The starting design was a 63-residue minibinder that lay with its second and third helices against a phage tail assembly protein from Acinetobacter, possibly a single domain of it.

Target sequence: MTQKLPEYISEVAEGYKITLAKPLDIDGAKVSEIVMREPTVQDLLAAEMQAKGMGSAMQEVTMFANLCNISPEQVKTMTVRNYGRVQETFKLFTD

Starting binder sequence: QRRRRRFKNRRERREELERIKRRLAESGGPFADFLYNVAKLIEKQGAIDEEVISALIRLYEQQ

The predicted pose of the binder on its target:
Amino acid sequence: MTQKLPEYISEVAEGYKITLAKPLDIDGAKVSEIVMREPTVQDLLAAEMQAKGMGSAMQEVTMFANLCNISPEQVKTMTVRNYGRVQETFKLFTD
Amino acid sequence: QRRRRRFKNRRERREELERIKRRLAESGGPFADFLYNVAKLIEKQGAIDEEVISALIRLYEQQ
Repeated sequence: MTQKLPEYISEVAEGYKITLAKPLDIDGAKVSEIVMREPTVQDLLAAEMQAKGMGSAMQEVTMFANLCNISPEQVKTMTVRNYGRVQETFKLFTD
Repeated sequence: QRRRRRFKNRRERREELERIKRRLAESGGPFADFLYNVAKLIEKQGAIDEEVISALIRLYEQQ
């Protein structure tokens, strides 16, 4: 039986595609979809190292940035609604 | 006297992971929720190397 995902999340080969509620500005382009890839152990270690000493919020932001292949600064410009979609997507890998 | 924390074997590292998961589930809050999901990923992937568990502990202690 196919599990129902939120309307804004669909499965793709590399992980999940997230449809953003509001376009994100990436290097001058408006992007309405991003892909979160499946996290690896190396992703955890890299994010912890990259955000060391920057506080809890930056640890989370950096992890998501790496998984979605965007910058932490671009993640920080997300609306709260868009960021919530990213958080919900991350949870899907922990099932 | 100086104490040094070490995980001697995979069993001890798994026990520490379970302890951290339990404490995160009890504390709540946005970063605790994120770390709980990170701990679940580590568990699911069986990736309980000393380096990984040490990183999780550092994150847990800094919140």

From helix 2, binder F34, V38 and L41 covered a largely nonpolar target surface that included L44, M63, F64, F90 and F93. From helix 3, binder A55, R58 and L59 gathered around target E48. All structures and binding effects here are computed estimates that only experiments could confirm. Each candidate was built on, and compared with, the template: the best design up to that point.

The first candidate changed N to Q at position 37, V to F at 38 and R to Y at 58. It was a far poorer predicted binder and could not be placed reliably. Binder V38 had nestled against target L44 and F90, where a ring may not fit, and tyrosine could not replace binder R58's salt bridge to target E48. Either change could have contributed.

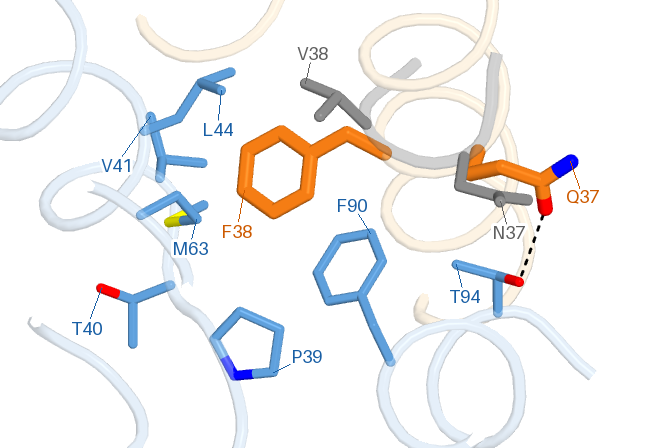
Binder swaps V to F at 38 and N to Q at 37 near target L44, F90 and T94, with old side chains gray, new ones orange and target residues blue. In every panel, a dashed line is a polar contact in that particular model; only those that persist from model to model count as bonds in the text.

Swapping A to L at position 55, Q to S at 62 and Q to Y at 63 was strongly disfavored by the calculation. No dependable arrangement emerged. Binder Q62 and Q63 had made little or no contact, whereas A55 sat against target E48, so crowding by leucine was a plausible cause.

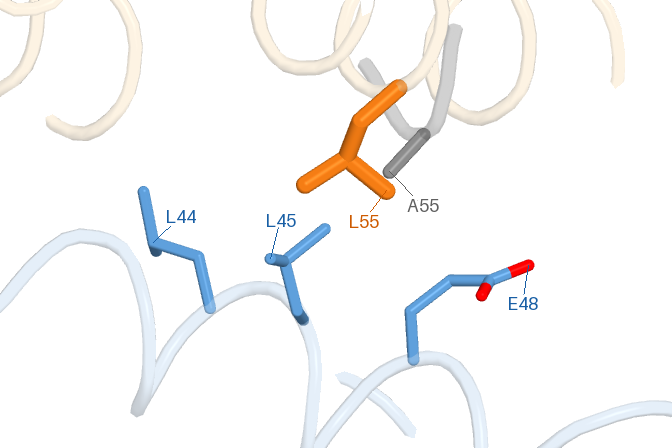
A to L at binder position 55, beside target L44, L45 and E48.

Next came K to Y at position 44, V to Y at 52 and Q to H at 62. Predicted affinity was much lower, and the binding geometry was uncertain. Binder K44 had hydrogen-bonded to the backbone of target F93 and lain beside D95, an acidic setting suited to lysine. Binder V52 had only grazed target V41, L44 and L45, but that need not have meant room for a ring.

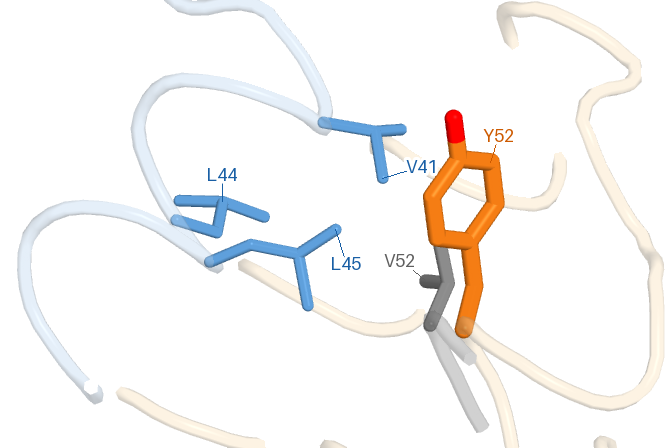
V to Y at binder position 52, with target V41, L44 and L45.

F to D at position 34, L to N at 59 and Q to N at 62 were together predicted to destabilize the complex severely. The model settled on no clear placement. Binder F34 had rested among target E60, M63, F64 and F90, and aspartate would put a charge into that mostly oily site, close to another acid.

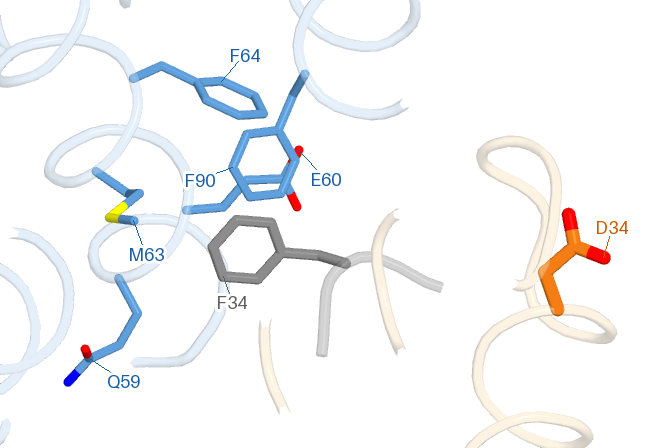
F to D at binder position 34, overlaid on the template's pose near target E60, M63, F64 and F90.

Another candidate carried F to M at position 34, V to I at 52 and A to V at 55. The calculation disfavored it heavily and gave no trustworthy complex. All three swaps stayed nonpolar, suggesting that shape mattered too: methionine lacks the flat face binder F34 offered to target F64 and F90, and valine adds branching beside target E48.

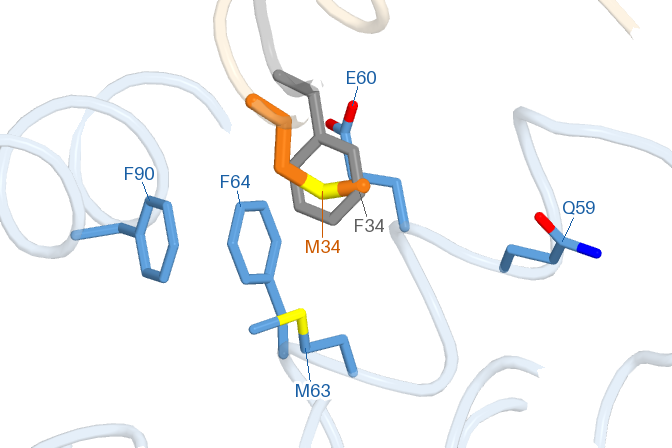
F to M at binder position 34, among target M63, F64 and F90.

With K to F at position 44, A to E at 47 and L to A at 59, predicted affinity fell sharply. The docking was unresolved. Phenylalanine could not make binder K44's hydrogen bond to target F93, and alanine would probably fall short of target E48 and Q59, which binder L59 had touched.

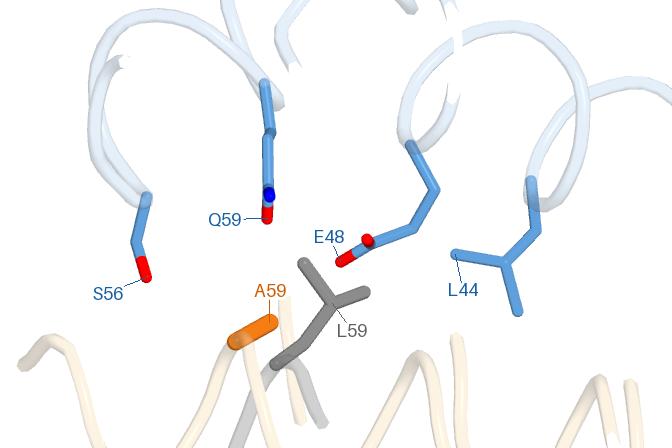
L to A at binder position 59, facing target E48 and Q59.

The combination of F to W at position 31, F to V at 34 and E to R at 51 made a much poorer predicted binder, with no credible placement. It enlarged the ring beside target S56 and Q59, reversed a charge beside target L45 and shrank the side chain facing target F64 and F90, which may have left a hollow.

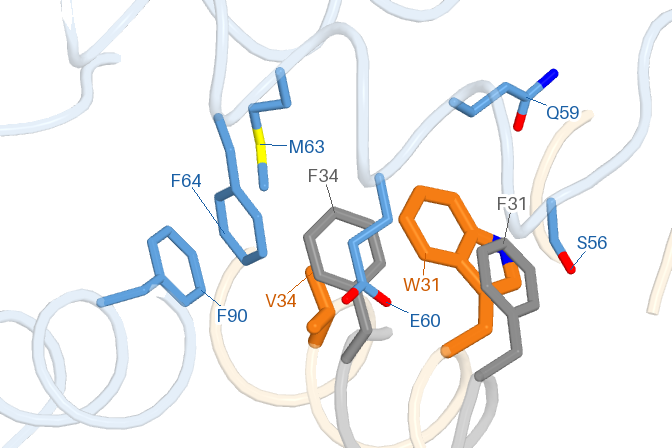
F to V at binder position 34 and F to W at 31, near target S56, Q59, F64 and F90.

Changing F to Q at position 31, E to S at 50 and L to M at 59 left predicted affinity about the same. Binder Q31 hydrogen-bonded to target S56 and touched A57, so this polar edge seemed not to need a ring. Binder M59 kept leucine's partners, position 50 stayed out of contact, and binder Q62 gained a hydrogen bond to the backbone of target G55. The starting design remained the template.

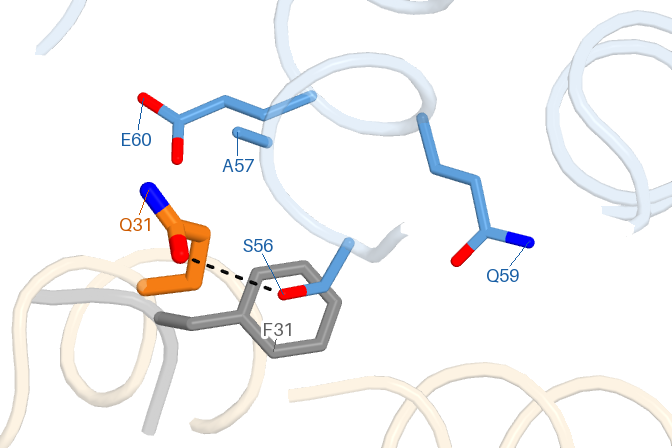
F to Q at binder position 31, next to target S56 and A57.

The ninth candidate, with N to A at position 37, Q to K at 45 and V to T at 52, was a better predicted binder. Binder K45 kept glutamine's hydrogen bond to the backbone of target P39, added a salt bridge to E38 and leaned on V41. Binder A37 still touched target F90 but no longer T94, while T52 remained peripheral. The new charge pair was the likeliest explanation, though it was not tested alone. All three swaps entered the template.

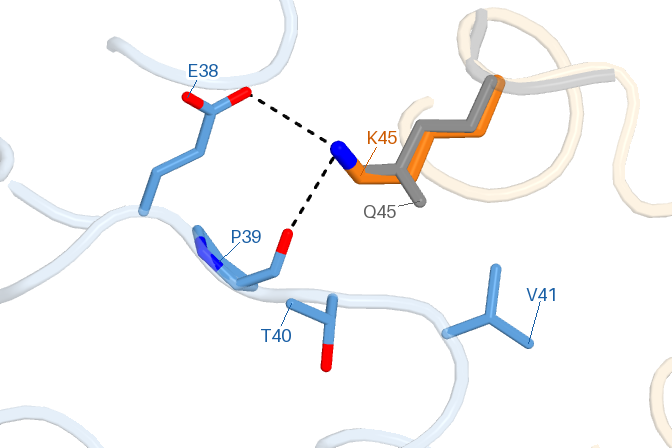
Q to K at binder position 45, with target E38, P39, T40 and V41.

On that template, F to L at position 34, I to V at 42 and L to V at 59 were predicted to diminish binding greatly. No convincing complex formed in the model. Each swap shrank a side chain that touched the target, including binder I42 against target L44, so the interface may have been underfilled.

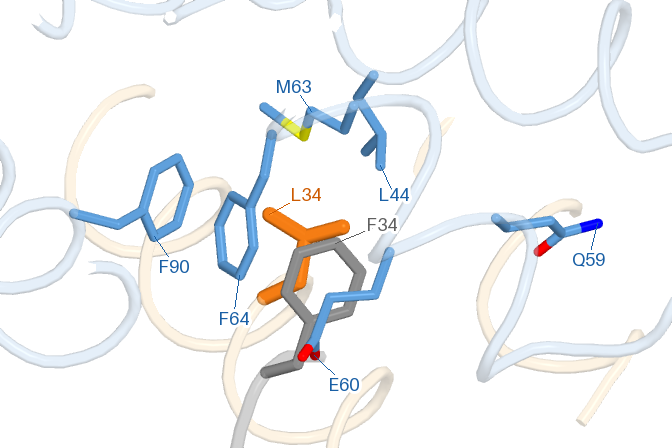
F to L at binder position 34, near target M63, F64 and F90.

F to W at position 31, D to E at 33 and F to M at 34 gave a far lower predicted affinity. Binder W31 moved from target S56 to A57 and E60, and binder E33 formed a salt bridge with target K91. Binder M34 reached target Q87 but lost M63, which binder V38 picked up, and binder L41 lost target F93. The rearranged nonpolar center apparently cost more than the salt bridge repaid.

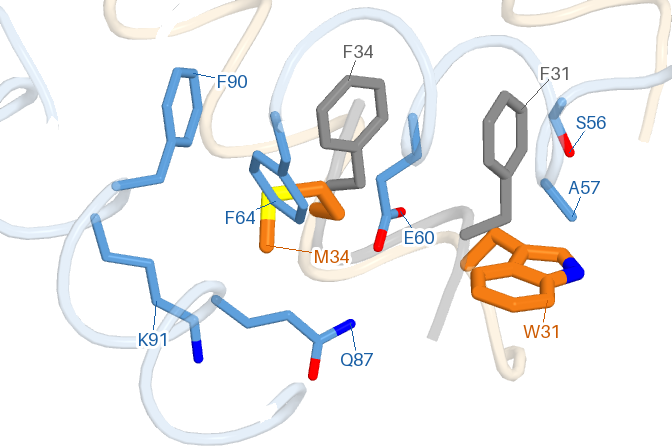
F to M at binder position 34 and F to W at 31, with target A57, E60, F64, Q87 and F90.

The calculation next assessed V to P at position 38, K to Q at 40 and K to R at 44, and strongly disfavored them. The binder's position was left in doubt. Proline probably disturbed helix 2 where it met target F90. The other swaps altered binder lysines that had touched target T94 and hydrogen-bonded to the backbone of F93 and D95.

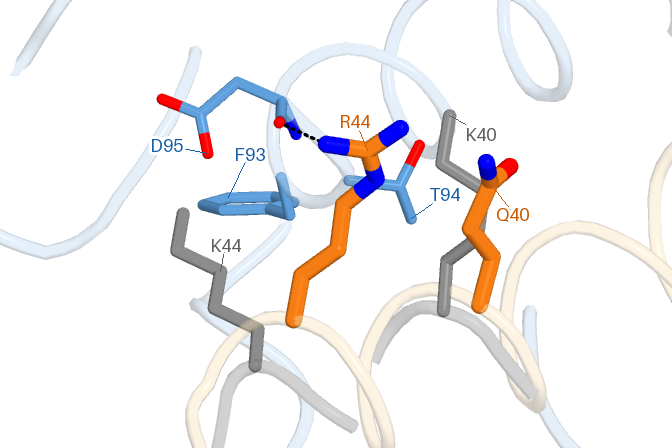
K to R at binder position 44 and K to Q at 40, beside target F93, T94 and D95.

A candidate bearing D to N at position 33, F to I at 34 and L to I at 59 was a far poorer predicted binder, without a well-defined fit. Asparagine removed a negative charge near target K91. The isoleucines branch close to the backbone, which suits helices less well, and the one at 34 probably could not cover the ring's footprint.

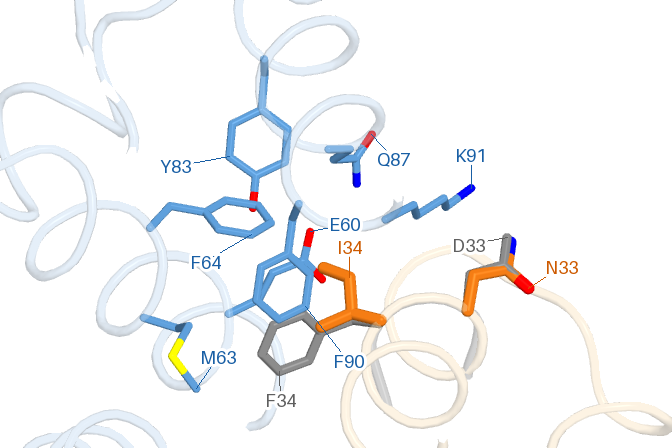
F to I at binder position 34 and D to N at 33, overlaid on the template's pose near target F64, F90 and K91.

T to F at position 52, A to F at 55 and Q to S at 62 were predicted to destabilize the complex greatly, and its geometry could not be pinned down. Binder Q62 had only brushed the target around G55. Rings replacing the small binder residues near target L45 and E48 seemed the likelier problem, perhaps holding helix 3 away.

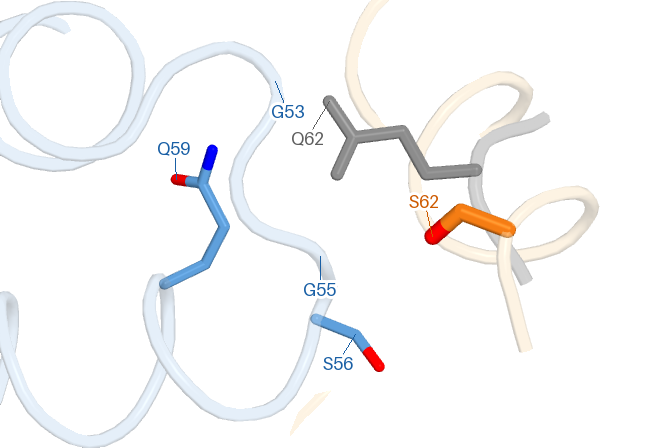
Q to S at binder position 62, near target G53, G55, S56 and Q59.

Predicted affinity after A to I at position 47, E to D at 51 and L to E at 59 was much lower. No reliable binding mode appeared. Binder E59 would face target E48, inviting repulsion, while the other swaps added bulk against target V41 and shortened the reach toward L45.

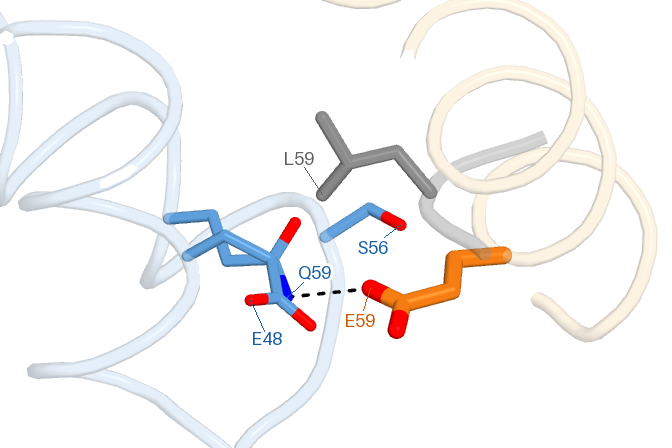
L to E at binder position 59, with target E48, S56 and Q59.

F to Q at position 31, L to M at 59 and Q to A at 62 were predicted to boost binding. Binder Q31 lay against target S56 and A57, M59 retained target E48 and Q59, and A62 settled onto target G55, where a methyl group can approach the backbone closely. Elsewhere, binder K45 gained target T40 and binder K44 lost its packing against D95. The swaps at 31 and 59 had earlier appeared in a neutral candidate, hinting at a role for alanine, but the background differed. This became the template.

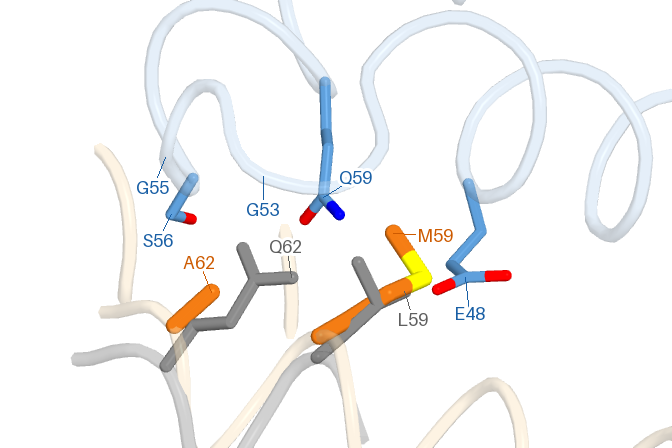
Q to A at binder position 62 and L to M at 59, near target E48, G55 and Q59.

R to Y at position 4, T to V at 52 and Q to L at 63 produced a poorer predicted binder. Binder V52 now touched target L45 more fully, Y4 made no lasting contact, and L63 only skimmed target S56. Farther off, binder D33 lost a salt bridge to target K91, Q31 lost target A57 and F34 lost target Q59. The local contacts did not explain those shifts.

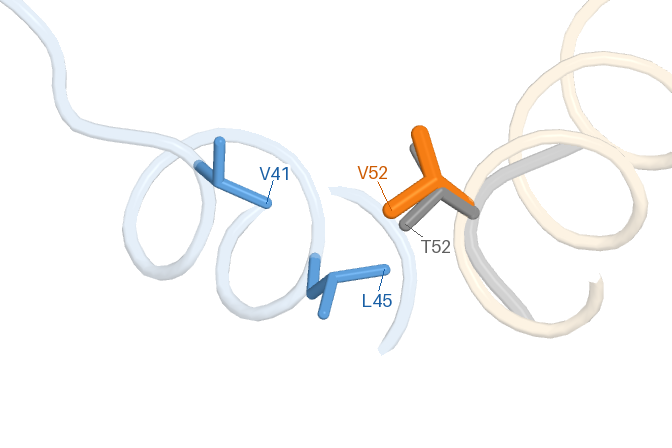
T to V at binder position 52, beside target V41 and L45.

Swapping A to E at position 25, E to A at 26 and D to P at 33 was predicted to diminish binding drastically, leaving no secure placement. The first two positions, in helix 1, had no regular target contact. Proline removed the acid that paired with target K91 and may have distorted helix 2 just before binder F34.

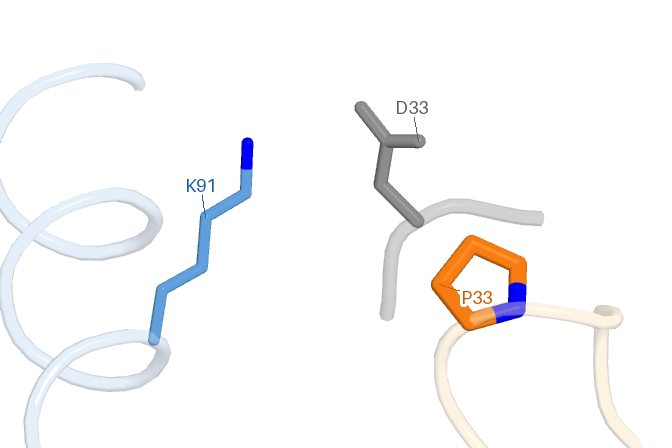
D to P at binder position 33, with target K91.

The best design overall was the sixteenth candidate, a far better predicted binder than the start, with a confidently modelled interface. It carried Q31, A37, K45, T52, M59 and A62.

Final binder sequence: QRRRRRFKNRRERREELERIKRRLAESGGPQADFLYAVAKLIEKKGAIDEETISALIRMYEAQ

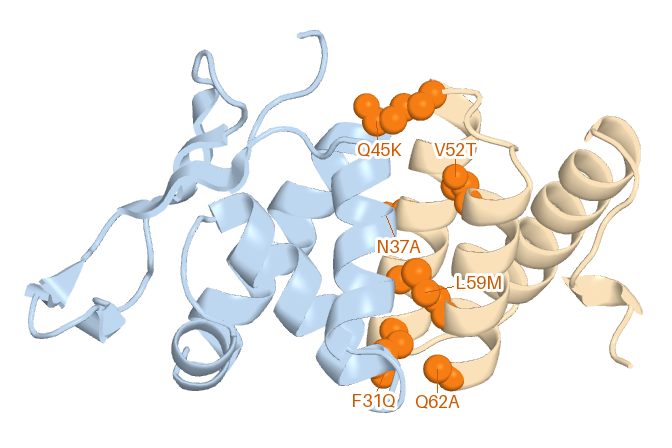
The final complex, with the target pale blue, the binder pale orange and side chains that differ from the start as orange spheres.

For this target, the predictions favored a nonpolar center on binder helix 2: F34 against target M63, F64 and F90, compact A37 and V38 against F90, and L41 spanning target P39, L44, F90 and F93. Around it they favored complementary charges, pairing binder D33 with target K91, K45 with target E38 and R58 with target E48, while binder K44 hydrogen-bonded to the backbone of target F93. Helix 3 fared best with small residues at 52, 55 and 62 and methionine or leucine at 59, and position 31 accepted polar glutamine.

The calculations argued against replacing binder F34, adding bulk at 52 or 55, putting short, branched-at-the-backbone or acidic residues at 59, and introducing proline into helix 2. Because swaps always came in groups, these remain inferences from recurring patterns rather than effects of single residues.